Engineering an antibody Fv against an AMP-binding enzyme

The target is an AMP-binding enzyme from Streptomyces fulvoviolaceus.

Target sequence, possibly a single domain: PEVERVLYEHPAILEAAVVGLTHPRWGEVPRAFVVFRPGTSAGTDELRDFCRTRLAKFKVPVRFDVVD

Starting VH and VL, each numbered sequentially: VH: QVKLVQSGAEVKKPGASVKVSCKASGYTLTDHYVAWVRQAPGQGLEWIGEIDPKKGKTNYAQKFQGRATMTADTSTSTVYMELSSLRSEDTAVYYCARLAPPEEQDIVWGQGTTVTVSS VL: DIQMTQSPSSLSASVGDRVTITCQASQDANDLVNWYQQKPGKAPKLLIYYANILQSGVPSRFSGSGSGTDYTFTISSLQPEDIATYYCQQDVKYPITFGGGTKVEIK

All structures and binding outcomes described here are computed predictions, not measurements.

Round 1. The changes are VH E103Y and VL L32I. Glu103 forms a salt bridge with target Lys57 and a backbone hydrogen bond to target Arg48, while Leu32 rests against target His23. Upon these changes, the complex is predicted to form about as readily, and the parent sequence is kept. Tyr103 lies against target Lys57 and Phe58, and Ile32 reaches target Leu21 as well as His23. Added packing may offset the lost polar interactions.

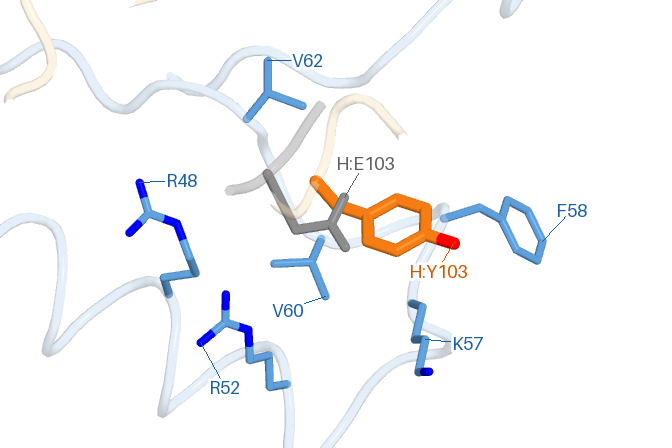
VH E103Y near target Arg48, Lys57 and Phe58, with the old side chain gray, the new one orange and target residues blue. Throughout, dashed lines are the polar contacts of just the one model drawn; the text follows the consensus of the predictions, so the two can differ.

Round 2. VL N30D and N52K replace asparagines that graze the target, the former at Leu21 and Thr22, the latter at Arg63. The model suggests that affinity stays about where it was, so neither is retained. Lys52 pairs with target Asp65 but sits near the positive Arg63, so attraction and repulsion may cancel.

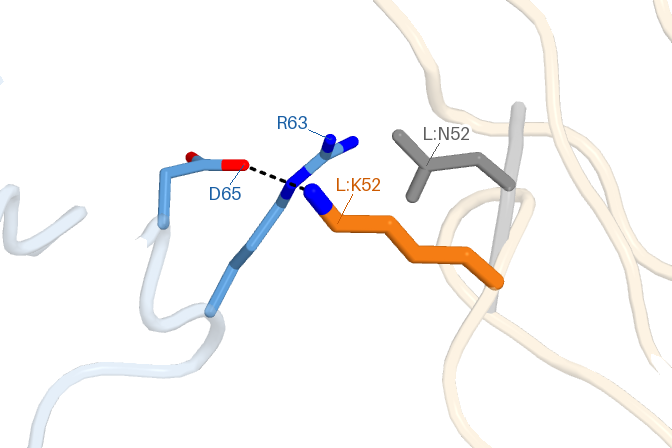
VL N52K beside target Arg63 and Asp65.

Round 3. VH A100F and P101R alter residues that brush target Trp26. VL Y50D replaces a tyrosine that contacts target Val62 and hydrogen-bonds through its backbone to target Arg63. Once these are introduced, the Fv becomes a weaker predicted binder and is set aside. Asp50 keeps the backbone bond but loses Val62, and the larger VH side chains gain no hold on Trp26. Lost packing may contribute, as may loss of the salt bridge from VL Asp31 to Arg63.

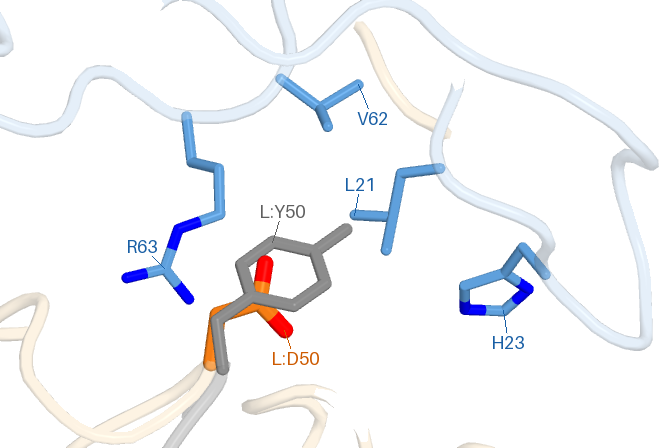
VL Y50D with target Leu21, His23, Val62 and Arg63.

Round 4. VH H32Y changes a residue with no consistent target contact, and VH P101T one at the edge of target Trp26. The modelled complex forms about as readily, and the parent sequence stands. Neither new side chain engages the target further. VH Glu103 loses its bonds to target Arg48 and Lys57, which suggests that they are dispensable.

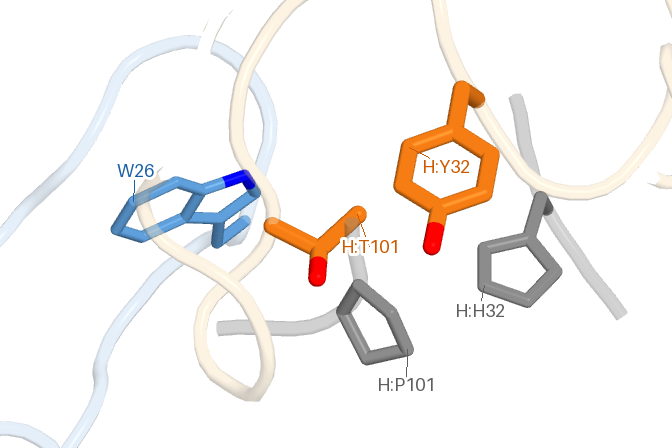
VH P101T and H32Y, shown with target Trp26.

Round 5. VL L32V shortens the side chain against target His23, and VL A51K lengthens one that scarcely reaches target Arg63. The model leaves affinity roughly unchanged, and both are dropped. Val32 contacts target Leu21, while VL Tyr50 moves against Leu21 and His23, perhaps compensating. Lys51 brings a like charge near Arg63, which loses its salt bridge to VL Asp31 without an evident net cost.

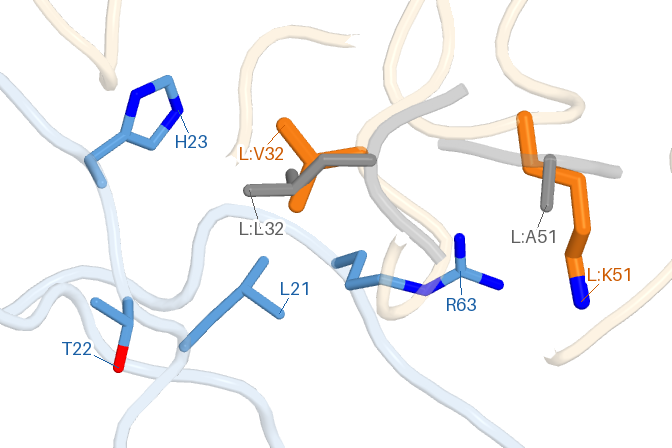
VL L32V and A51K near target Leu21, His23 and Arg63.

Round 6. VH Y33R accompanies VL Y50P and D91Y. Tyr33 lies against target Arg25, Tyr50 meets target Val62 and Arg63, and Asp91 pairs with Arg25 while hydrogen-bonding to target His23. With these in place, the Fv is predicted to be a far weaker binder and is discarded. The model cannot place it reliably, so no new contacts can be read. Removing a negative charge and adding a positive one beside Arg25 is plausibly costly, and proline may distort CDR-L2.

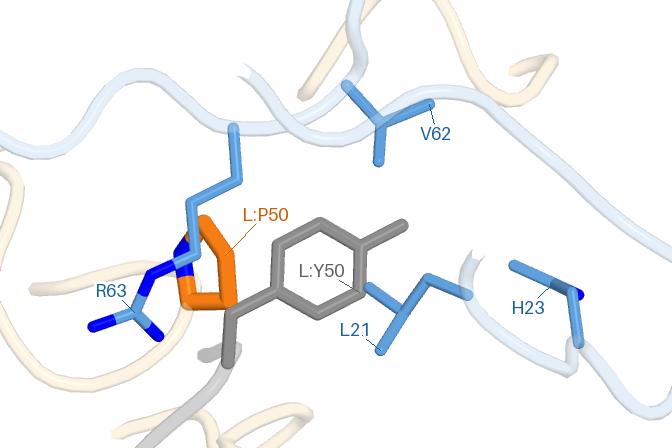
VL Y50P with target Leu21, His23, Val62 and Arg63.

Round 7. VH P101S replaces the proline skirting target Trp26, and VL Y50Q the tyrosine at target Val62 and Arg63. Upon these changes, the complex is predicted to form more readily, and both enter the parent sequence. Gln50 keeps the backbone bond to Arg63 and now packs against it. Ser101 remains peripheral, but VH Ala100 gains packing and a backbone hydrogen bond with Trp26. Removing the proline may let CDR-H3 settle there, although threonine brings no such gain in round 4 and neither change is tested alone. VH Glu103 again gives up its bonds to target Arg48 and Lys57.

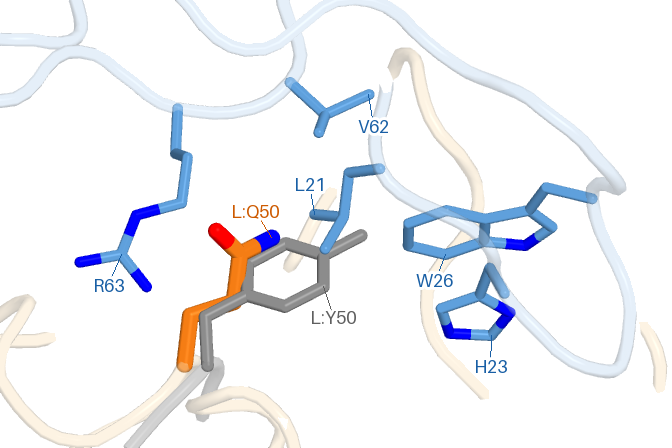
VL Y50Q with target His23, Trp26, Val62 and Arg63.

Round 8. VH L99I and P102G alter CDR-H3 residues that rest on target Arg25 and Trp26, respectively. The model suggests that affinity is far lower than before, and the parent sequence is kept. No dependable arrangement of the complex emerges. Glycine may loosen the loop, and branching nearer the backbone may fit poorly at position 99.

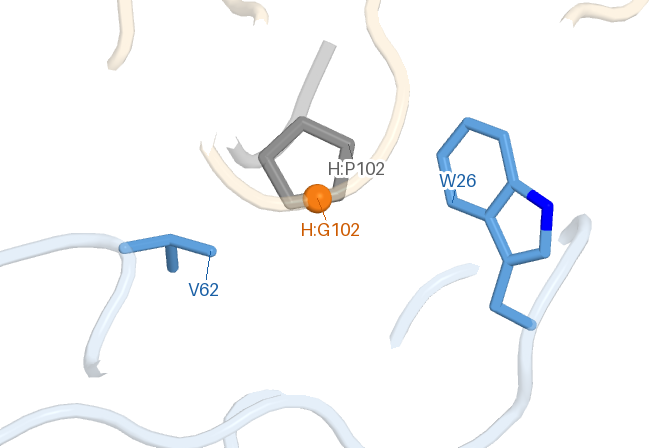
VH P102G near target Trp26 and Val62.

Round 9. VH P102N removes the ring against target Trp26, and VL I96L alters a residue in marginal contact with target Arg25. Once they are introduced, the Fv is a weaker predicted binder, so neither is kept. It shifts on the target: Asn102 meets target Phe58, and backbone hydrogen bonds to target Trp26, Arg52 and Arg63 disappear. Leu96 stays marginal. Together with round 8, this suggests that Pro102 helps hold CDR-H3 in position.

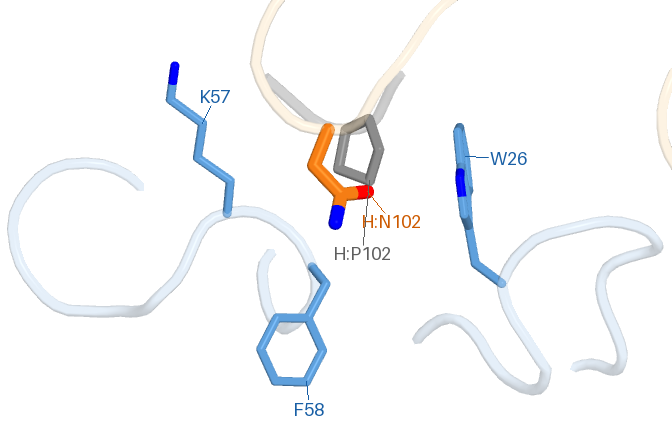
VH P102N near target Trp26, Lys57 and Phe58, with the parent overlaid on the variant's pose.

Round 10. VH Y33M and L99P replace side chains that flank target Arg25. The modelled complex forms far less readily, and the parent sequence stands. Both new residues still touch Arg25, but the Fv moves, losing VL Leu32 packing on target His23 and backbone bonds to target Arg52 and Arg63. Proline may reshape the base of CDR-H3, and methionine lacks a flat ring to lay against arginine.

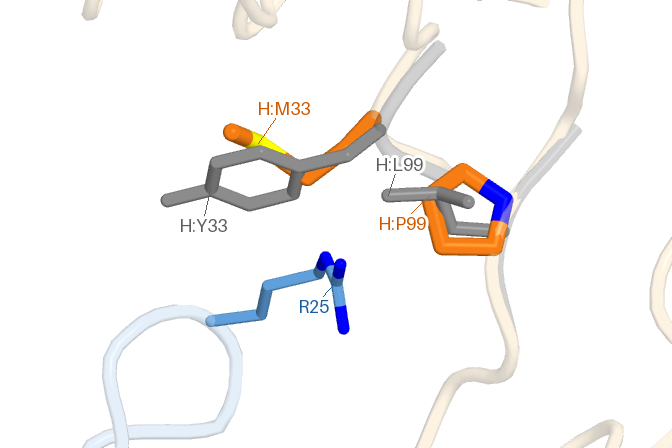
VH Y33M and L99P around target Arg25, with the parent overlaid on the variant's pose.

Round 11. VH Y33H changes the ring against target Arg25, and VL I53K the side chain against target Arg63. The model puts affinity higher than before, and both changes are carried forward. His33 preserves the Arg25 contact. Lys53 still lies along Arg63, despite their like charges, and adds a hydrogen bond to the backbone of target Phe64. That bond may explain the gain, though histidine could also contribute.

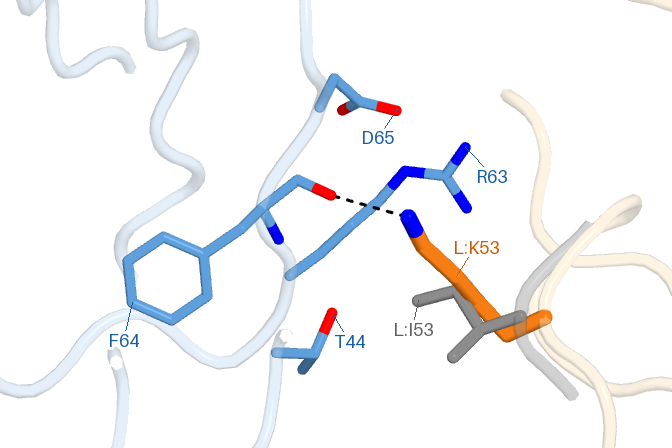
VL I53K beside target Arg63, Phe64 and Asp65.

Round 12. VH Q105Y replaces a glutamine that hydrogen-bonds to the backbone of target Val62, and VL V92A trims a residue grazing target Pro24. With both introduced, the Fv is expected to bind more weakly and is set aside. Tyr105 contacts target Trp26, but the Fv is displaced, separating VL Asp31 from target Arg31 and VL Leu32 from target Leu21. Ala92 remains peripheral. The ring may be too bulky for the parent's orientation.

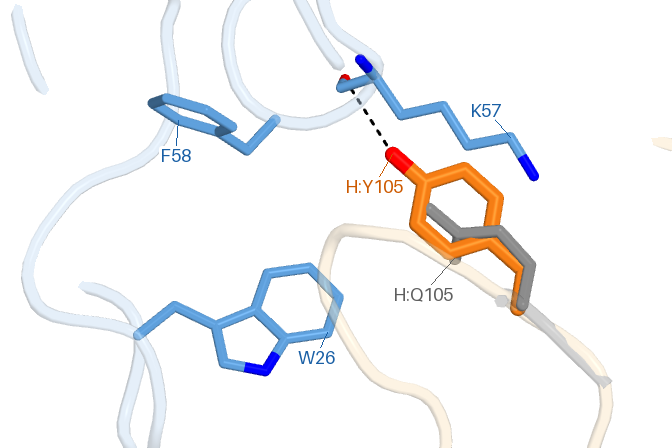
VH Q105Y near target Trp26, Lys57 and Phe58, with the parent overlaid on the variant's pose.

Round 13. VL N52H removes an asparagine hydrogen-bonded to target Arg63, and VL Y94F takes the hydroxyl from a ring on target Pro24. Upon these changes, the complex is predicted to form far less readily, and both are dropped. Phe94 keeps Pro24, but His52 bonds to target Arg48 instead. The Fv shifts, again breaking the salt bridge to target Arg31. Losing the asparagine's anchor may be responsible, although a role for the hydroxyl cannot be excluded.

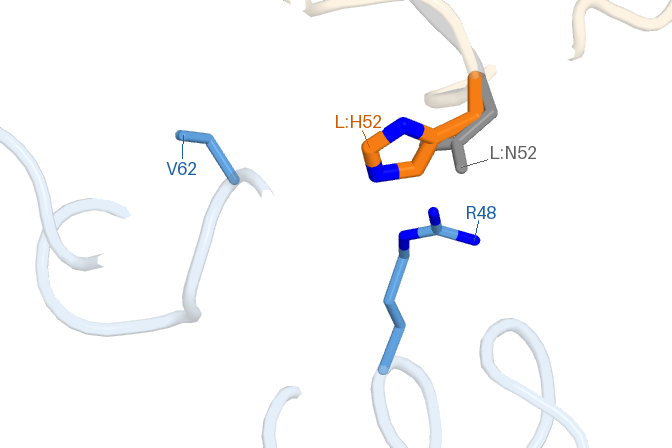
VL N52H near target Arg48 and Val62, with the parent overlaid on the variant's pose.

Round 14. VH Q105L replaces the glutamine bonded to target Val62, while VL V92A and K93A shorten residues that only brush target Pro24. The model suggests that affinity rises, and all three join the parent sequence. Leu105 packs against target Trp26 and Arg48, VL Lys53 gains a salt bridge to target Asp65, and the alanines stay peripheral. Since V92A also appears in round 12, the difference lies with Leu105 or Ala93. Leucine plausibly supplies nonpolar contact without the bulk of tyrosine.

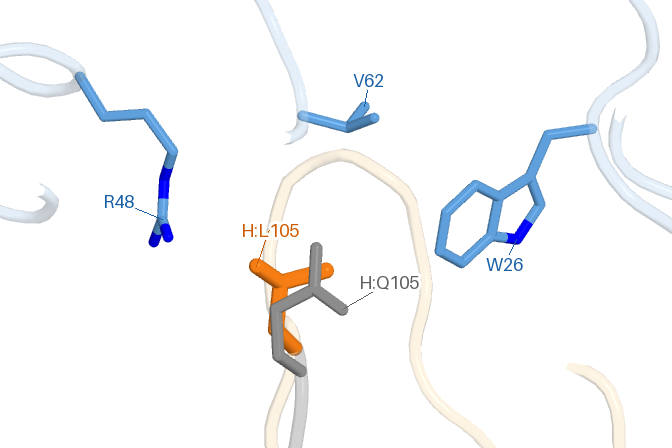
VH Q105L with target Trp26, Arg48 and Val62.

Round 15. VL K53Y replaces the lysine engaging target Arg63, Phe64 and Asp65, and VL Y94F again alters the ring on target Pro24. Once they are introduced, the Fv becomes a weaker predicted binder, and the parent sequence is kept. Tyr53 retains Arg63 and Phe64 and reaches target Thr44, but cannot form the Asp65 salt bridge. VL Asp31 also loses its bridge to Arg63. Lost charge pairing is a likely cause, though Phe94, still on Pro24, may share the cost.

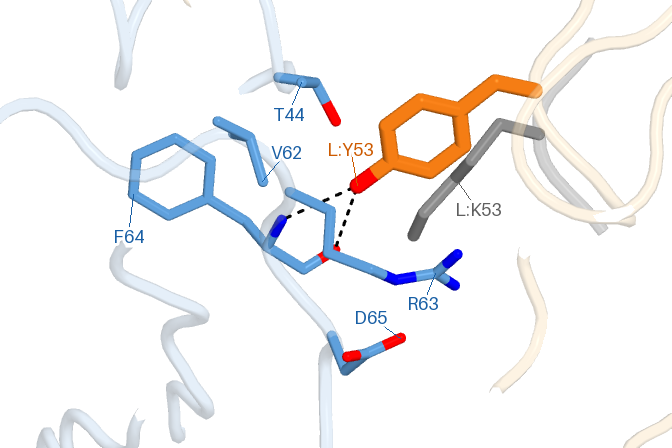
VL K53Y beside target Thr44, Arg63, Phe64 and Asp65.

The best design comes from round 14 and is predicted to bind far better than the starting Fv, with a confidently modelled interface. It carries VH Y33H, P101S and Q105L with VL Y50Q, I53K, V92A and K93A.

Final sequence: VH: QVKLVQSGAEVKKPGASVKVSCKASGYTLTDHHVAWVRQAPGQGLEWIGEIDPKKGKTNYAQKFQGRATMTADTSTSTVYMELSSLRSEDTAVYYCARLASPEELDIVWGQGTTVTVSS VL: DIQMTQSPSSLSASVGDRVTITCQASQDANDLVNWYQQKPGKAPKLLIYQANKLQSGVPSRFSGSGSGTDYTFTISSLQPEDIATYYCQQDAAYPITFGGGTKVEIK

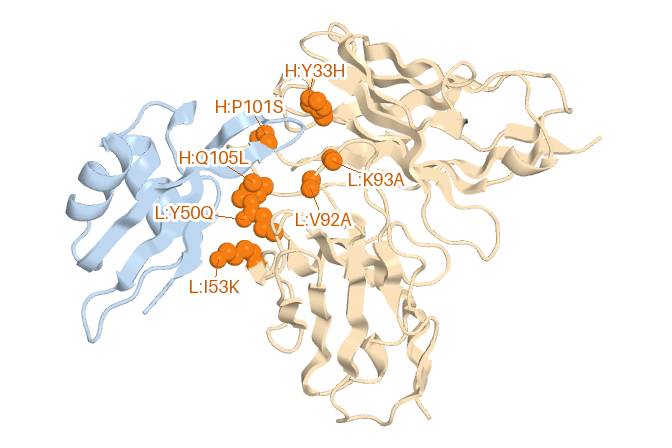
The final complex, with the target pale blue, the Fv pale orange and side chains that differ from the start as orange spheres.

The predictions favor a binder that surrounds target Arg25 with acidic side chains at VH 50 and VL 91, a ring such as histidine at VH 33, and leucine at VH 99. Target Trp26 suits compact nonpolar partners, here VH Ala100, Pro102 and Leu105, with serine accepted at VH 101. VL Leu32 covers target Leu21 and His23, and VL Tyr94 covers target Pro24. Along target Val62 to Asp65, the predictions favor polar partners: VL Gln50 and Asn52 for hydrogen bonds, VL Lys53 to reach Phe64 and Asp65, and VL Asp31 to pair with target Arg31 and Arg63.

Because changes are tested in groups, the cautions are inferences. The predictions argue against positive charge beside target Arg25, replacing VH Leu99 or Pro102, a bulky ring at VH 105, and aspartate or proline at VL 50. They also discourage giving up VL Asn52, the charge of VL Lys53 or the hydroxyl of VL Tyr94. New contacts that come with a shift of the whole Fv do not make up for those lost.